Engineer: The site on this cyanobacterial transcriptional repressor mixes greasy strand residues with acids, arginines and exposed backbone. How does a nanobody bury the one kind while satisfying the rest?

Target: MGKPTRSQQQVLALLDRLNRPVSAREIYDHLSRESRIGMATVYRALDALRREGTIKVGVRANGEAAYSPLPLDRHYLHCLHCGCDIPLAACPLGHNLQPLDPAIPFTVYYHTLEFFGVCGDCQGVAS

Starting nanobody: QVQLVESGGGLVQAGASLRLSCAASGSLVSSSTNAMGWYRQAPGKQRELVAAIISKGGVTNYADSVKGRFTISRDRAKNMVYLQMNSLKPEDTAVYYCNFLYREDGELEESWGQGTQVTVSS

Backbone model:
Amino acid sequence: MGKPTRSQQQVLALLDRLNRPVSAREIYDHLSRESRIGMATVYRALDALRREGTIKVGVRANGEAAYSPLPLDRHYLHCLHCGCDIPLAACPLGHNLQPLDPAIPFTVYYHTLEFFGVCGDCQGVAS
Amino acid sequence: QVQLVESGGGLVQAGASLRLSCAASGSLVSSSTNAMGWYRQAPGKQRELVAAIISKGGVTNYADSVKGRFTISRDRAKNMVYLQMNSLKPEDTAVYYCNFLYREDGELEESWGQGTQVTVSS
Repeated sequence: MGKPTRSQQQVLALLDRLNRPVSAREIYDHLSRESRIGMATVYRALDALRREGTIKVGVRANGEAAYSPLPLDRHYLHCLHCGCDIPLAACPLGHNLQPLDPAIPFTVYYHTLEFFGVCGDCQGVAS
Repeated sequence: QVQLVESGGGLVQAGASLRLSCAASGSLVSSSTNAMGWYRQAPGKQRELVAAIISKGGVTNYADSVKGRFTISRDRAKNMVYLQMNSLKPEDTAVYYCNFLYREDGELEESWGQGTQVTVSS
């Protein structure tokens, strides 16, 4: 990665501050209050950061892209009965991400890991 | 649209205790499926989960580094979450952030407070 542009630095700093998935529109709305930045410039910065593996891109249920800083260990348990979401304190894979076949030439920037099931409250068992 | 205000940070000696408080307000705080928690960020490190508690049933989750020393609790009537930090160590030095995790229109959303500094001197 070469030296990030001013726009890339602004976007990344905002994403780090917000530390949640946000749309490009929301990024633009925040940044345009502080500087003269155009929507096209926001998209170009986001694309550059994505291609460099500096940010994570997700898709919301409505199909809209959401951008977030690259979290190391942000994983959740999702209860299918009540809809609660329980954040995990650490990645269940640990710091060992080597389930990938080493014969495949590939550089991993990040992964996602989600679990779906039934929480203790819905089972009638409190821990 | 949840607003979070942390308090209770400060400078203390190793072995001391602190109690952090977080007040939540806004239109979505009454949901029974939300989770509240504490994260921390030390200089040069990524923000990490310290403890979380869900609204329903009081399920808790702790980082290994704080188990047995820290206790998260909640006052649902006041929409408050607390972090009791005992046996503090210099490595606990960080900005501590309150977090509110919820769903809005099927999307997982988070709100963060501004943070409160905890400094543990040796």

Analyst: That depends on fit and charge at each position. Every structure and outcome here is a model's prediction, and none is a laboratory measurement. Numbering runs sequentially along each chain, without an antibody scheme. Each round edits the nanobody and is compared with the best design so far, the reference.

Engineer: What does threonine in place of Arg103 do, in CDR3?

Analyst: It is predicted to destabilize the complex. Arg103 hydrogen-bonds to the target's His78 and forms a salt bridge with its Asp85. The variant has no reliable pose, plausibly because threonine lacks both reach and charge.

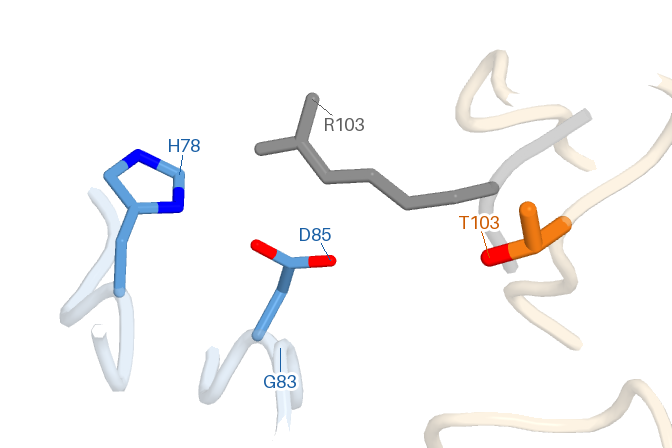
Threonine (orange) in place of Arg103 (gray), overlaid on the reference pose near target His78 and Asp85 (blue). Dashes in these pictures mark polar contacts in a single prediction; the text follows the consensus of the predictions, so the two can differ.

Engineer: And leucine in place of Arg103?

Analyst: That is also expected to hurt, and the model cannot place the binder confidently. Leucine offers more greasy bulk, but nothing for those polar partners.

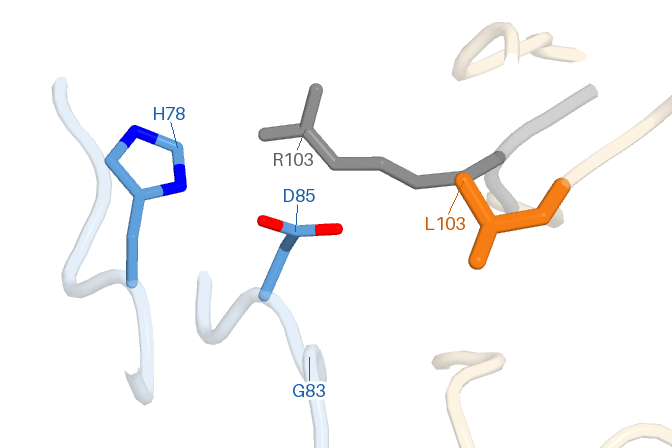
Leucine in place of Arg103, overlaid on the reference pose near target His78 and Asp85.

Engineer: What about leucine in place of Thr33 with tyrosine in place of Ala52?

Analyst: The pair underperforms in silico. In the reference, Thr33 of CDR1 rests on target Gly83 and Cys84, and Ala52 of CDR2 on target Pro87. Larger side chains may crowd these spots, but the pose is uncertain and neither edit is isolated.

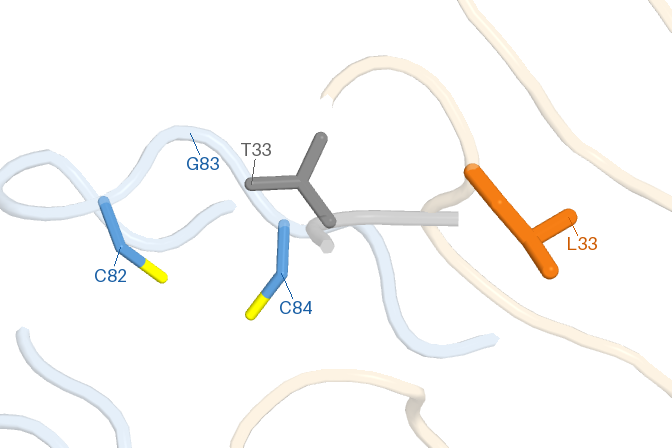
Leucine in place of Thr33, overlaid on the reference pose near target Cys82, Gly83 and Cys84.

Engineer: Aspartate in place of Gly57, isoleucine in place of Leu101 and lysine in place of Glu107?

Analyst: Together they are predicted to be deleterious, leaving no trustworthy pose. Gly57 has a backbone hydrogen bond to target Asp121, Leu101 lies on target Tyr76 and Asp85, and Glu107 on target Arg60 and Ala61. Two edits bring like charges together, a possible but unproven cause.

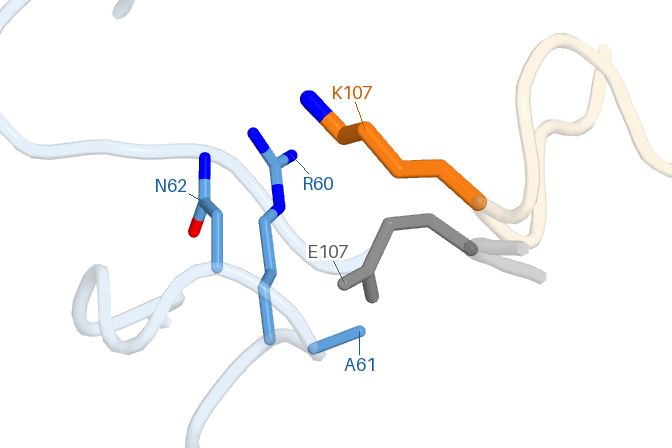
Lysine in place of Glu107, overlaid on the reference pose near target Arg60 and Ala61.

Engineer: How does threonine in place of Lys56 fare?

Analyst: It is predicted to be neutral. Lys56 leans on target Cys82 and Asp121, while threonine only grazes Asp121. Binder Glu107 also loses its contacts, and Arg103 settles against target His78. The lysine seems dispensable here, but the reference stays.

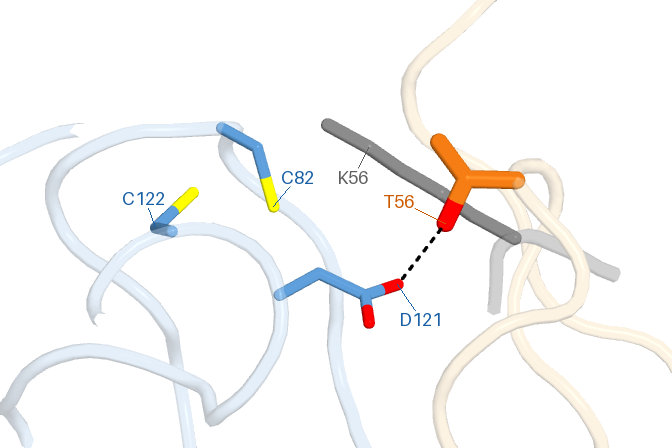
Threonine in place of Lys56, near target Cys82 and Asp121.

Engineer: Methionine in place of Leu108?

Analyst: This is predicted to stabilize the complex and becomes the reference. Both CDR3 side chains lie against target Tyr76 and Asp85, so the contacts don't explain the gain. Flexible, unbranched methionine may simply fit the strand surface better.

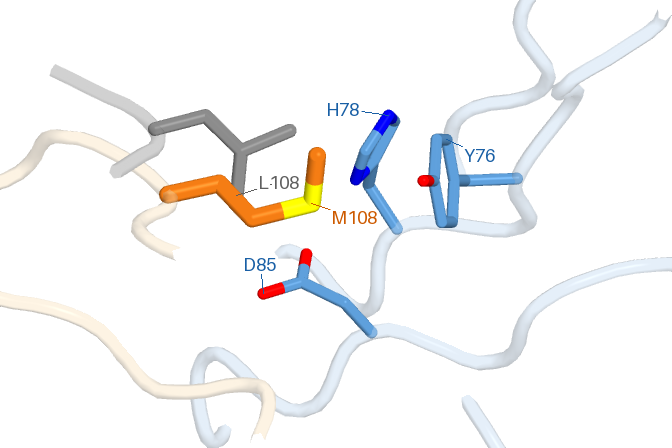
Methionine in place of Leu108, near target Tyr76, His78 and Asp85.

Engineer: What of glycine in place of Ser55, lysine in place of Gly57 and methionine in place of Glu110?

Analyst: The trio is expected to enhance affinity greatly, and all three carry forward. Position 55 has no lasting contact either way. Lys57 lies against target Asp121, which glycine by now only brushes, while binder Lys56 loses its contacts. Met110 gives up glutamate's salt bridge to target Arg74 and hydrogen bond to Tyr76, resting on target Arg20 instead. Binder Glu109 gains a salt bridge to target Arg60, though binder Arg47 comes near the like-charged Arg74. No single edit can take the credit.

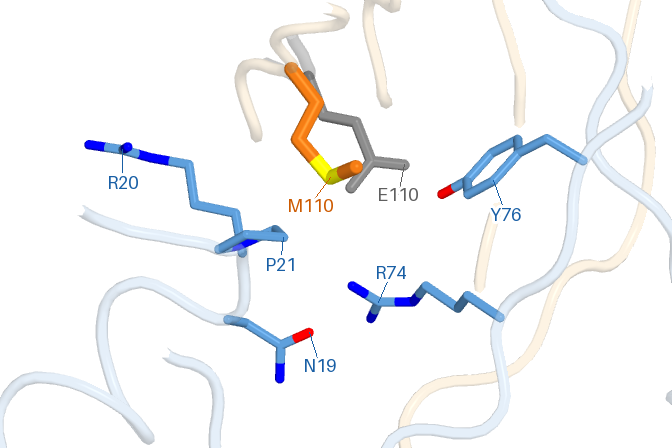
Methionine in place of Glu110, near target Arg20, Arg74 and Tyr76.

Engineer: Valine in place of Leu101?

Analyst: It is predicted to destabilize the complex severely, with no dependable pose. Leucine covers target Tyr76 and Asp85. Valine is shorter and, like the earlier isoleucine, branches next to the backbone, which may spoil that fit.

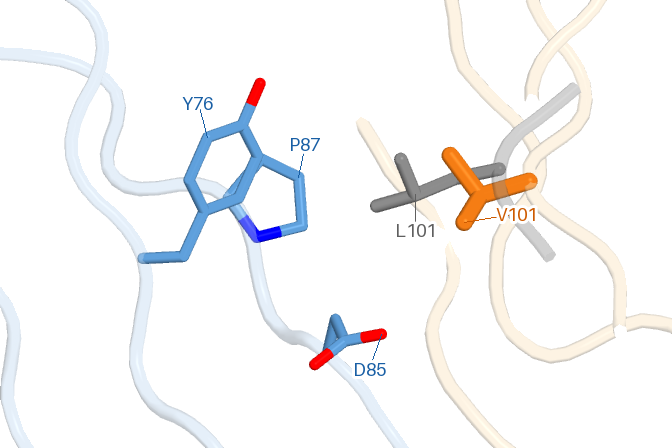
Valine in place of Leu101, overlaid on the reference pose near target Tyr76, Asp85 and Pro87.

Engineer: Proline in place of Glu109?

Analyst: That is expected to hurt badly, and the binder's placement becomes uncertain. Proline cannot keep the salt bridge to target Arg60, and its ring may also distort CDR3.

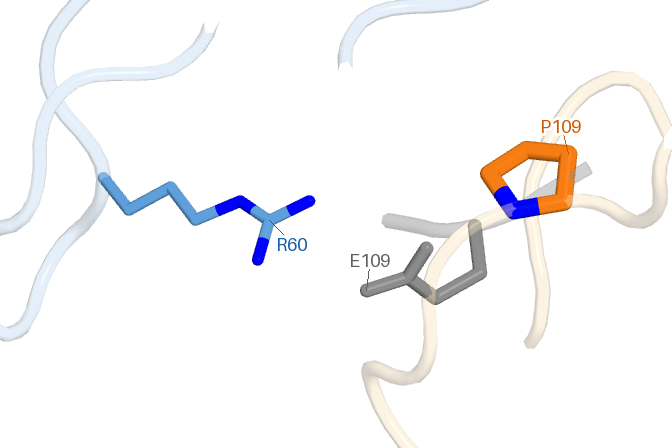
Proline in place of Glu109, overlaid on the reference pose near target Arg60.

Engineer: Arginine in place of Lys57, plus threonine in place of Asn61?

Analyst: In silico they roughly tie with the reference, which stays. Arg57 adds a salt bridge and a backbone hydrogen bond to target Asp121, while Thr61 loses asparagine's hydrogen bond to the backbone of target Pro87. Gain and loss may cancel.

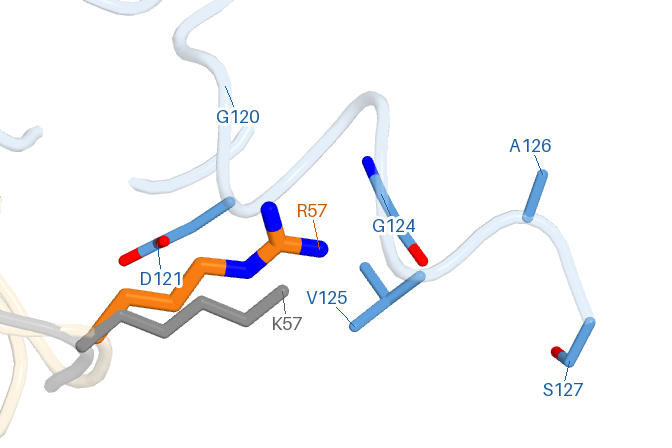
Arginine in place of Lys57, near target Asp121 and Val125.

Engineer: Threonine in place of Ile54, leucine in place of Met108 and tyrosine in place of Glu109?

Analyst: This set is expected to reduce affinity. Thr54 still touches target Cys84 and Ile86, with less greasy surface. Leu108 keeps the same partners but undoes an earlier gain. Tyr109 trades the bridge to target Arg60 for contact with target Pro21, and binder Glu107 and Met110 lose contacts too. The cost may be shared.

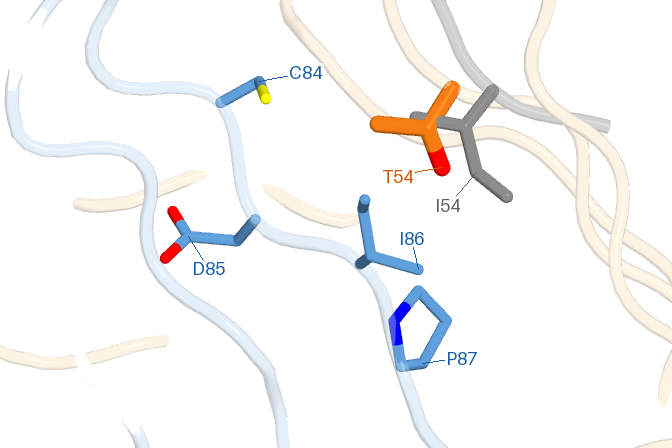
Threonine in place of Ile54, near target Cys84 and Ile86.

Engineer: What does leucine in place of Arg103 do on this reference?

Analyst: It is predicted to be strongly deleterious, again without a credible pose. The gains elsewhere apparently cannot replace arginine's bonds to target His78 and Asp85.

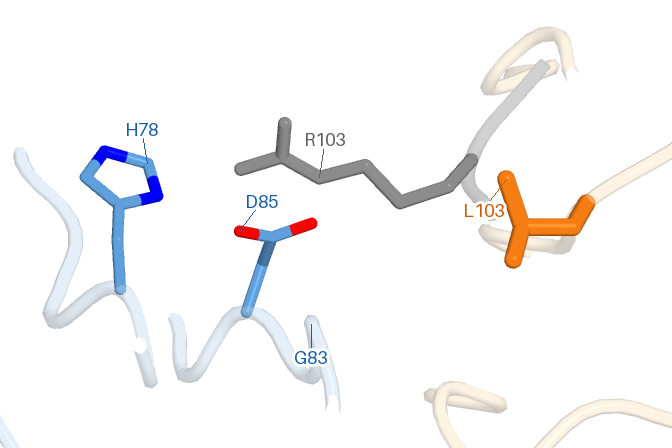
Leucine in place of Arg103, overlaid on the reference pose near target His78, Gly83 and Asp85.

Engineer: Valine in place of Thr33, asparagine in place of Ile54 and glutamate in place of Met110?

Analyst: They underperform by a wide margin in silico. In the reference, Thr33 touches target Cys82 and Cys84, Ile54 target Cys84 and Ile86, and Met110 target Arg20. Making two greasy contacts polar could be the cost, but no clear pose emerges to check.

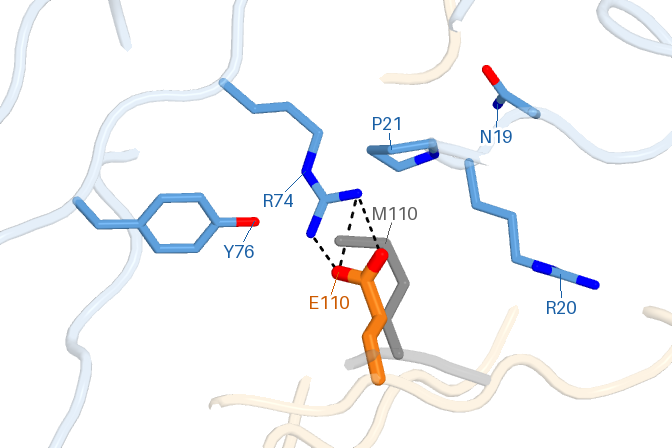
Glutamate in place of Met110, overlaid on the reference pose near target Arg20 and Arg74.

Engineer: Tryptophan in place of Glu109?

Analyst: A large drop in affinity is expected, and the pose is unresolved. Like proline and tyrosine, tryptophan removes the acid facing target Arg60, so charge may matter, as may the awkward shape of a ring.

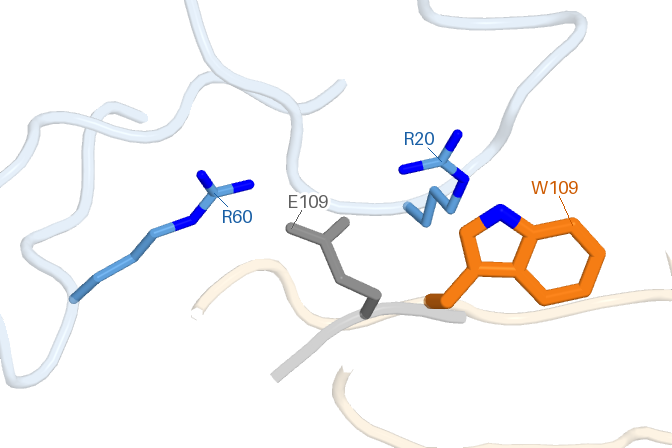
Tryptophan in place of Glu109, overlaid on the reference pose near target Arg20 and Arg60.

Engineer: Threonine in place of Ala35 and tryptophan in place of Val59?

Analyst: These are predicted to be beneficial, and both join the reference. The old residues scarcely reach the target. Thr35 in CDR1 hydrogen-bonds to the backbone of target Asp85 and touches Pro87. Trp59 in CDR2 hydrogen-bonds to target Asp121 and spreads over the tail, Val125 to Ser127. Binder Lys56 and Lys57 gain backbone hydrogen bonds nearby. Either edit could drive the gain. Binder Glu109 loses its salt bridge, so that bond appears not to be essential.

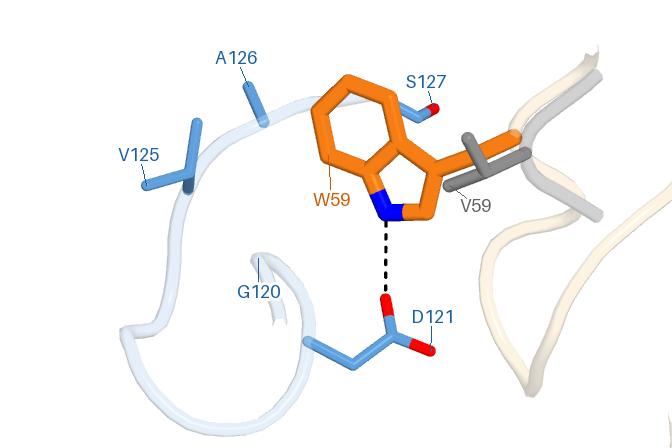
Tryptophan in place of Val59, near target Asp121, Val125, Ala126 and Ser127.

Engineer: Proline in place of Thr33?

Analyst: It is predicted to make little difference, so threonine stays. Proline keeps target Cys82 and Cys84 and adds Gly83, while binder Glu109 regains its bridge. More contacts need not mean a better design.

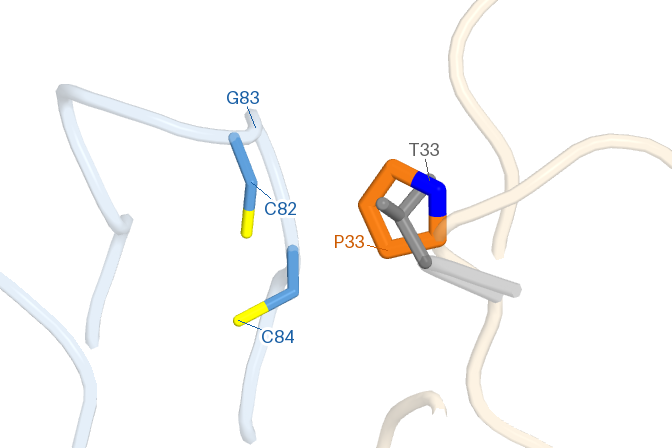
Proline in place of Thr33, near target Cys82, Gly83 and Cys84.

Engineer: Lysine in place of Glu107 with valine in place of Met108?

Analyst: The pair is predicted to destabilize the complex sharply, and no convincing pose remains. Lysine may repel target Arg60, where glutamate rests, and valine may fall short of target Tyr76 and Asp85. The two effects cannot be separated.

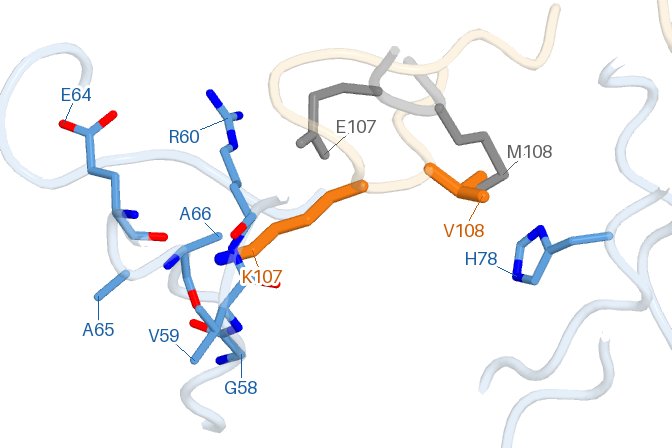
Lysine in place of Glu107 and valine in place of Met108, overlaid on the reference pose near target Arg60 and His78.

Engineer: Which design comes out best?

Analyst: The one carrying Thr35, Gly55, Lys57, Trp59, Met108 and Met110. It far outperforms the start in silico, with a confidently predicted interface.

Best nanobody: QVQLVESGGGLVQAGASLRLSCAASGSLVSSSTNTMGWYRQAPGKQRELVAAIIGKKGWTNYADSVKGRFTISRDRAKNMVYLQMNSLKPEDTAVYYCNFLYREDGEMEMSWGQGTQVTVSS

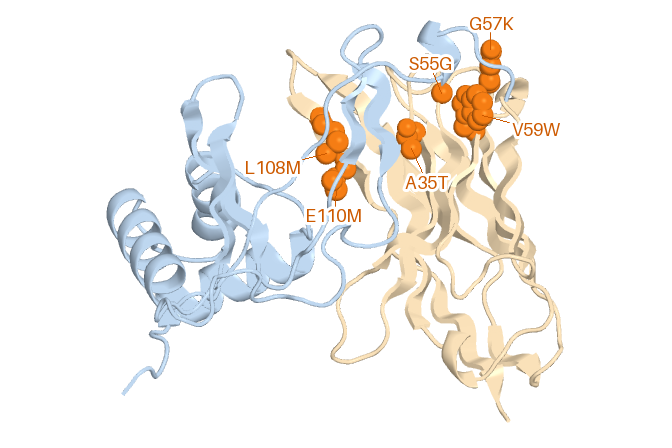
The final complex, with the target pale blue, the binder pale orange and side chains that differ from the start as orange spheres.

Engineer: So what does this target want from a binder?

Analyst: The predictions favor arginine at binder position 103, pairing with target His78 and Asp85, and leucine at 101 and methionine at 108 covering target Tyr76 and Asp85. With less certainty, because the edits come in groups, they favor threonine at 35 against the strand backbone, a greasy residue at 54, a basic residue at 57 and tryptophan at 59 around target Asp121 and the tail, and methionine at 110 on target Arg20. They favor keeping glutamate at 107 and 109, near target Arg60. They argue against an uncharged residue at 103, valine at 101 and rings at 109, and more tentatively against lysine at 107 or added bulk at 33 and 52 together.